# Designing an antibody Fv against a desulfoferrodoxin domain protein

The target is a bacterial desulfoferrodoxin ferrous iron-binding domain-containing protein: MTGSESIQTSRRKFLGISAKGFLLAIFLQIGFPLRAAASSPKDVLPAYDATARKLTVKIIHSSASPEFHYIEKVEIKKGGKTISATEYDNQPDRETFSYVYPIEAAPGDILEIKAICSILGSKTVKLTVTAS

The starting Fv is: VH: EVQLQESGPSLVKPSQTLSLTCSVTGDSISSQSMSWIRKFPGNKLEYMGYIGNNGNTHYHPSLKSRISITRDTSKNQHYLQLSSVTTEDTATYYCANKNLQYWGEGTLVTVSA VL: DIVLTQSPATLSVTPGDSVSLSCRASQSVGIMLHWYQQKSHESPRLLIKYVKIRMSGIPSRFSGSGSGTDFTLSINSVETEDFGMYFCQQLLGSSVTFGGGTKLEIK

The site consists mostly of loops, carrying A64, S65, E67 to Y70, D89, N90, S118 and I119, with E87 and Y88 on a strand and R35 in a helix. At the start, the heavy chain faces the acidic E67 and D89, while the light chain covers F68, H69 and I119 and hydrogen-bonds to S65.

Binder residues carry the prefix H: (heavy) or L: (light), target residues carry none, and numbering is sequential along each chain. All structures and binding outcomes here are computed, with no experiment behind them. Each mutant is built on the running best and compared with it.

## 1. H:N53M

What happens when methionine replaces this CDR-H2 asparagine? The replacement is predicted to strengthen binding. H:N53 packs against D89 and makes a backbone hydrogen bond with it. In a shifted pose, methionine keeps both and also reaches Y88, so the gain plausibly comes from a longer, nonpolar side chain covering more surface. The mutant becomes the running best.

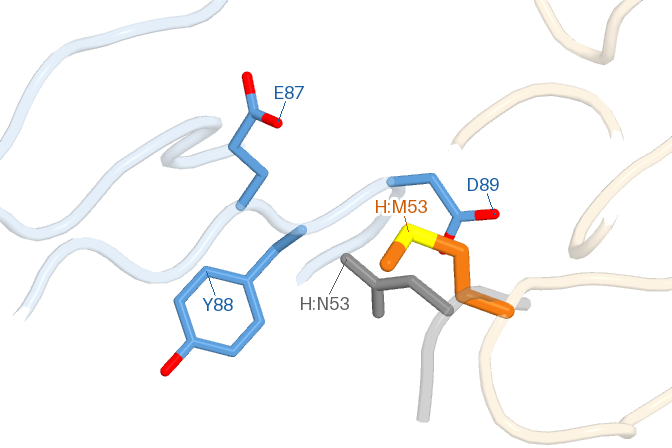
H:N53M near E87, Y88 and D89, with the old side chain gray, the new one orange and target residues blue. These views use one predicted model apiece and draw its polar contacts as dashes; the text goes by what most predictions agree on, which may be fewer bonds.

## 2. L:Y50K

How does lysine fare in place of this CDR-L2 tyrosine? It ranks far worse. L:Y50 hydrogen-bonds to the backbone of F68 and packs against I119, whereas the mutant cannot be placed reliably on the target. A flexible, charged chain is probably a poor substitute for a ring that offers both a nonpolar face and a hydroxyl. Tyrosine stays.

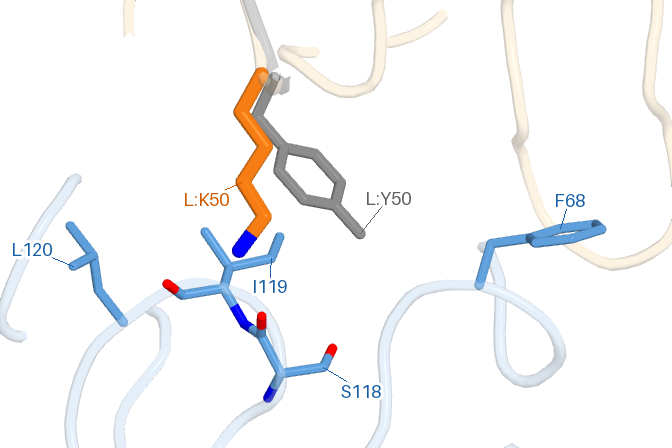
L:Y50K laid onto the earlier design's pose, with F68, S118, I119 and L120.

## 3. H:K98G

What follows from removing this CDR-H3 side chain? Binding is predicted to weaken sharply. H:K98 forms a salt bridge with E67, hydrogen-bonds to the backbones of E67 and D89, and packs against F68 and D89. With glycine, no trustworthy pose emerges. The lysine appears to tie the two target loops together, and it is retained.

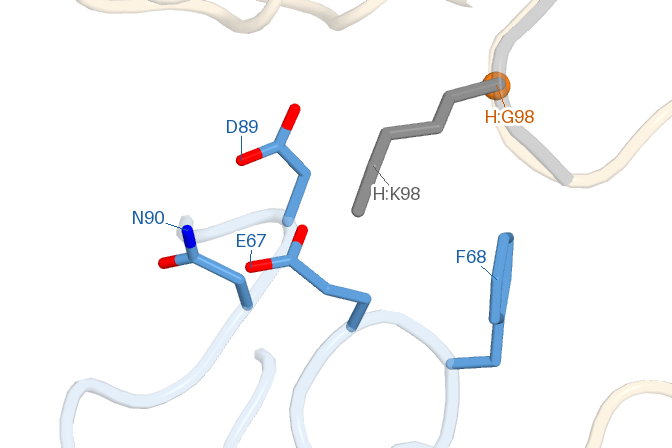
H:K98G laid onto the earlier design's pose, with E67, F68, D89 and N90.

## 4. H:G52R/L:G30E

What do an arginine in CDR-H2 and a glutamate in CDR-L1 do together? The pair ranks better. H:G52 only grazes D89, but arginine packs against D89 and N90, forming a salt bridge with the first and a hydrogen bond with the second. L:G30 has no consistent contact, and glutamate merely brushes A64. As the pose shifts, H:S33 gains packing and a hydrogen bond with D89, while H:Y50 loses its packing on F68.

A positive charge beside D89 is the likelier explanation, although neither replacement is tested alone. Both enter the running best.

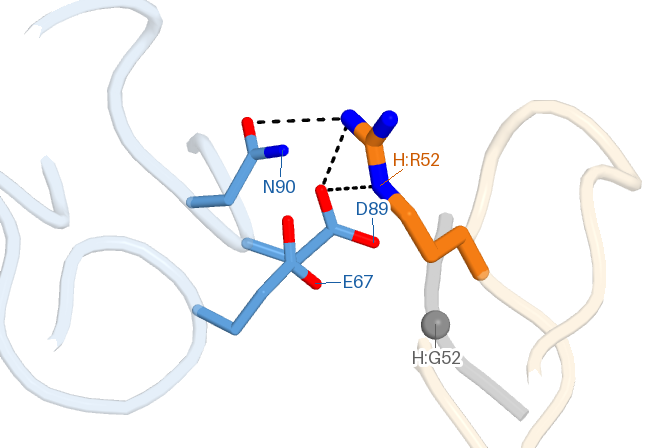
H:G52R with E67, D89 and N90.

## 5. L:I53Y

Does a ring at this CDR-L2 position change anything? The ranking is about the same. Isoleucine packs against L120, and tyrosine against both I119 and L120, while the shifted pose brings L:M32 onto S65. The added contacts bring no clear benefit, perhaps because isoleucine already suits this nonpolar patch. The replacement is not kept.

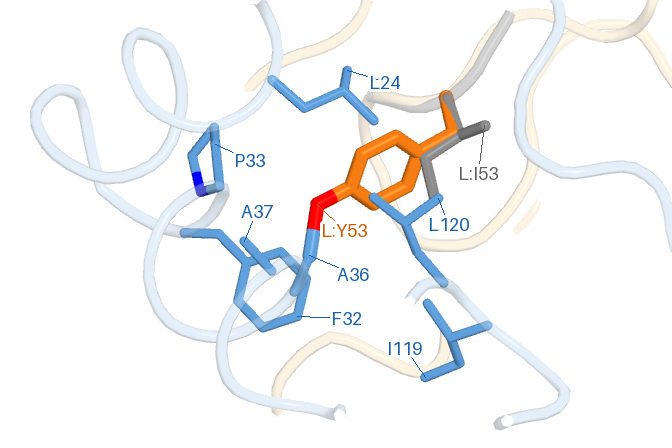
L:I53Y with the old binder laid onto the new pose, showing target residues including I119 and L120.

## 6. H:Y50K

What is the effect of lysine at this CDR-H2 position? The mutant ranks far worse. Tyrosine hydrogen-bonds to E67; lysine packs against it, bonds to its backbone and forms a salt bridge with it. In the shifted pose, H:R52 also pairs with E67, H:H58 packs against E67, and H:M53 touches E87.

However, H:R52 gives up its salt bridge with D89 and its hydrogen bond to N90, and H:S33 loses its hydrogen bond to D89. Crowding positive charge around E67 seems to cost more at D89 and N90 than it earns. The running best is unchanged.

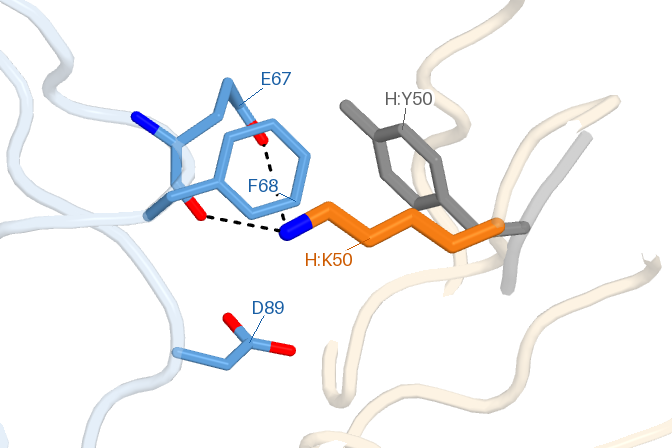
H:Y50K with E67, F68 and D89.

## 7. H:N99D/L:I31V

How does an acid in CDR-H3 combine with a shorter side chain in CDR-L1? Predicted binding is essentially unchanged. H:N99 lightly touches E67, F68 and Y70, and aspartate makes a hydrogen bond to Y70. Valine loses the faint contact of L:I31 with I119, and as the pose shifts, H:K98 loses its salt bridge with E67. Gains and losses may cancel. Neither replacement is carried forward.

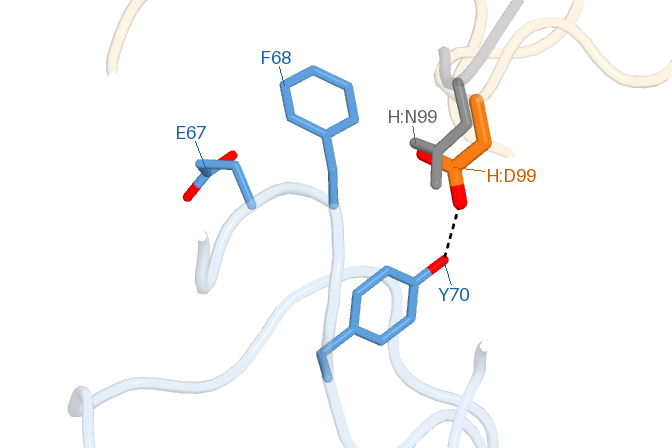
H:N99D with E67, F68 and Y70.

## 8. L:L92F

What does phenylalanine do in place of this CDR-L3 leucine? It is predicted to strengthen binding. Both residues pack against A64, and the shifted pose loses the backbone hydrogen bond between L:L91 and S65. The broader ring may cover A64 better, but the contacts alone do not explain the gain. This mutant is the new running best.

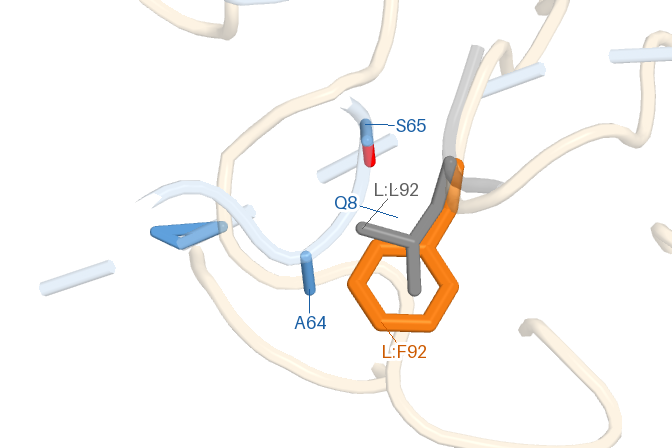
L:L92F with the old binder laid onto the new pose, showing Q8, A64 and S65.

## 9. H:Q32R

How does arginine fare at this CDR-H1 position? The mutant ranks level with the running best. Glutamine has no lasting contact, whereas arginine forms a salt bridge with E87. The pose shifts, adding packing of H:M53 on Y88 and H:N99 on F68. An ion pair at the edge of a site may barely repay the cost of displacing water. Glutamine stays.

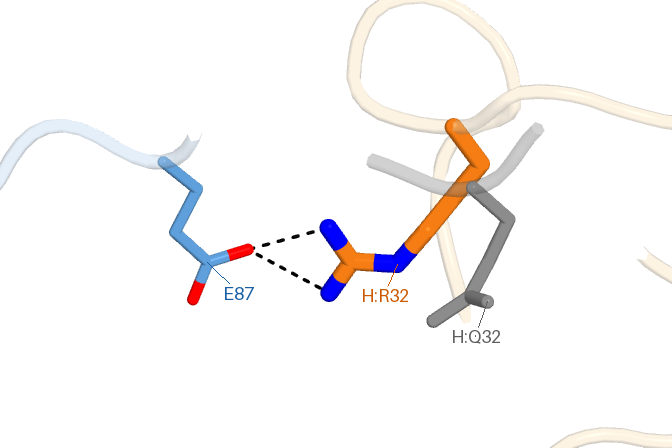
H:Q32R with E87.

## 10. H:K98T

What happens with threonine at this CDR-H3 position? Predicted binding is much weaker. The lysine hydrogen-bonds to the backbones of E67 and D89 and packs against F68 and D89; threonine only skims F68, in a different pose. Like glycine, it lacks both reach and positive charge, so these mutants cannot tell us which matters more. Lysine is kept.

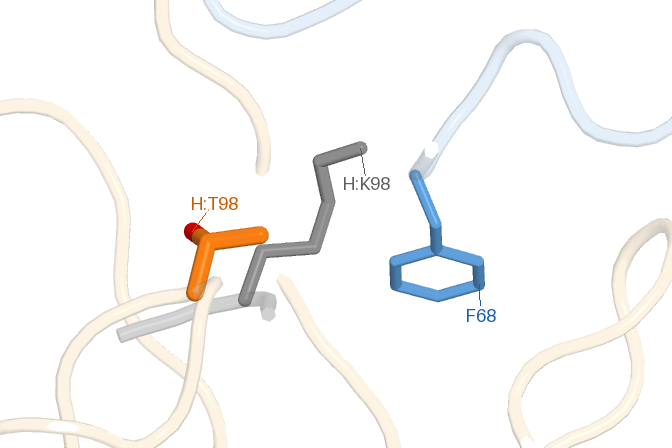
H:K98T with the old binder laid onto the new pose, showing F68.

## 11. L:I31V

What does this CDR-L1 replacement do on its own? It leaves the ranking about where it was. Isoleucine packs against I119, while valine just grazes I119 and R35. In the shifted pose, L:I53 packs against I119 and H:R52 against N90, which may compensate. The running best keeps isoleucine.

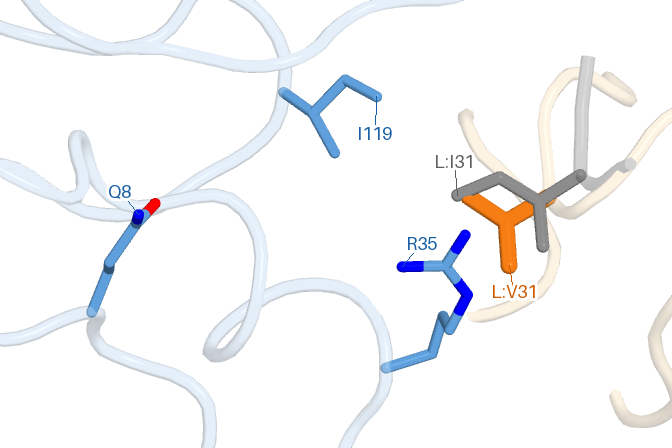
L:I31V with Q8, R35 and I119.

## 12. H:S33D

How does aspartate compare with this CDR-H1 serine? It is predicted to weaken binding greatly. Serine packs against D89, but aspartate holds no stable contact. The pose shifts, H:R52 loses its salt bridge with D89, and H:M53 loses both its packing and its backbone hydrogen bond there. Repulsion between the two carboxylates is the likely cause. Serine remains.

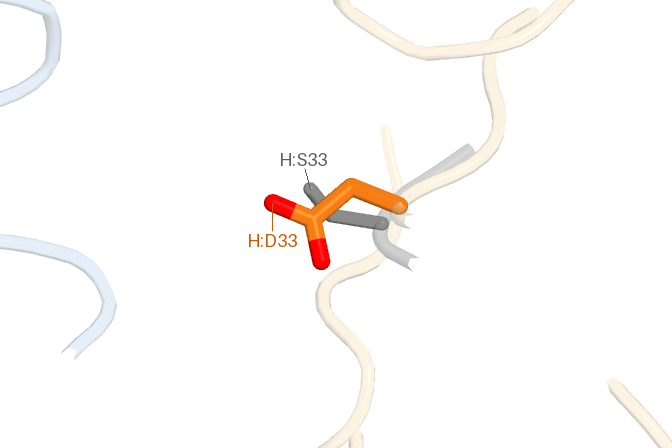
H:S33D with the old binder laid onto the new pose and no target residue near enough to draw.

## 13. L:S28T

Does an added methyl group matter at this CDR-L1 position? The mutant ranks much the same. The pose shifts, but neither serine nor threonine engages the target consistently, which probably explains the indifference. The replacement is dropped.

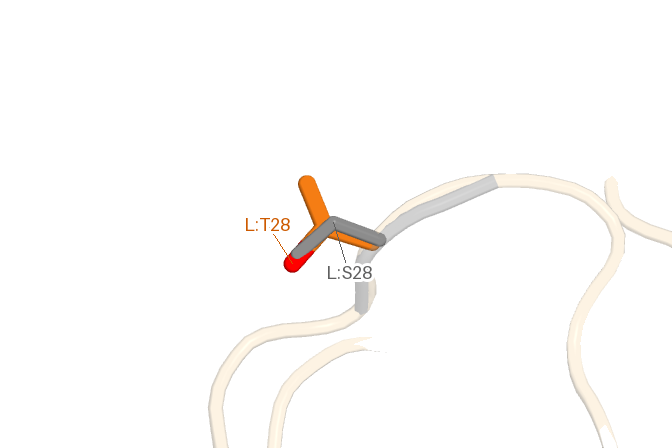
L:S28T with the old binder laid onto the new pose and no target residue within drawing range.

## 14. L:L91Q

What comes of glutamine in place of this CDR-L3 leucine? Predicted binding holds about steady. Both side chains pack against F68, although H:K98 loses its packing on D89 as the pose shifts. Glutamine's methylene groups may supply enough surface for the ring. Leucine stays.

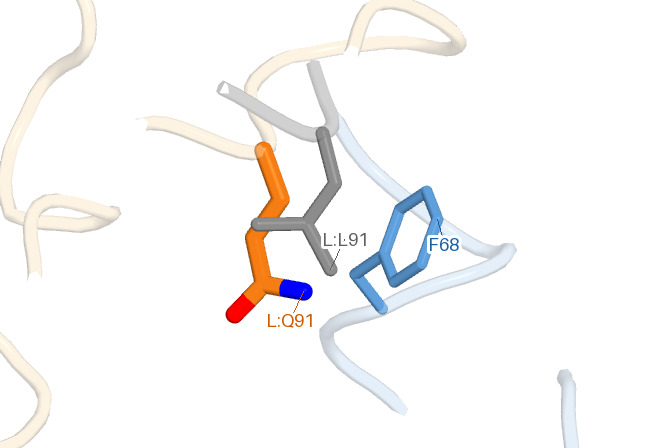
L:L91Q with F68.

## What the predictions favor

The best design overall carries H:G52R/H:N53M/L:G30E/L:L92F and ranks far better than the start, with a confidently modelled interface.

Its sequence is: VH: EVQLQESGPSLVKPSQTLSLTCSVTGDSISSQSMSWIRKFPGNKLEYMGYIRMNGNTHYHPSLKSRISITRDTSKNQHYLQLSSVTTEDTATYYCANKNLQYWGEGTLVTVSA VL: DIVLTQSPATLSVTPGDSVSLSCRASQSVEIMLHWYQQKSHESPRLLIKYVKIRMSGIPSRFSGSGSGTDFTLSINSVETEDFGMYFCQQLFGSSVTFGGGTKLEIK

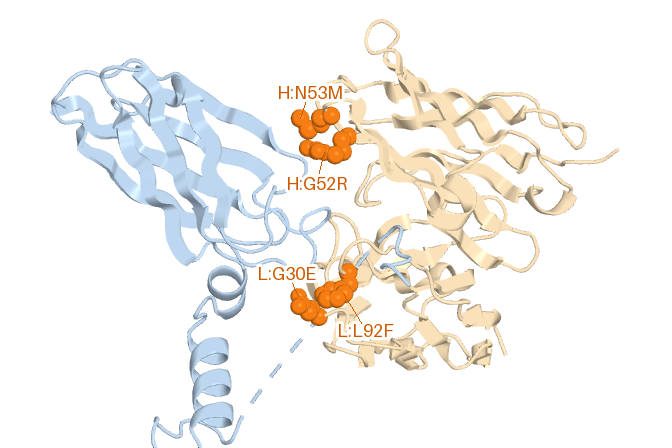
The final complex, with the target pale blue, the binder pale orange and side chains that differ from the start as orange spheres.

On the acidic side, the predictions favor a long, positive H:K98 reaching the backbones of E67 and D89, with H:Y50 hydrogen-bonding to E67. Around D89 they favor a small, neutral H:S33, a long, nonpolar H:M53, and H:R52 to pair with the acid and reach N90, though that arginine's benefit is seen only alongside L:G30E.

On the nonpolar side, they favor L:Y50 against I119 and the F68 backbone, and an aromatic L:F92 over A64. L:M32, L:L91 and L:V96 surround F68, and the backbone of L:G93 bonds to S65. Positions L:28, L:31, L:53, L:91 and H:32 tolerate the replacements tried without clear gain.

The predictions argue against shortening H:K98, putting an acid at H:33, or exchanging either H:Y50 or L:Y50 for lysine. They also give no reason to value a new salt bridge for its own sake, especially when it comes at the expense of the contacts with D89 and N90.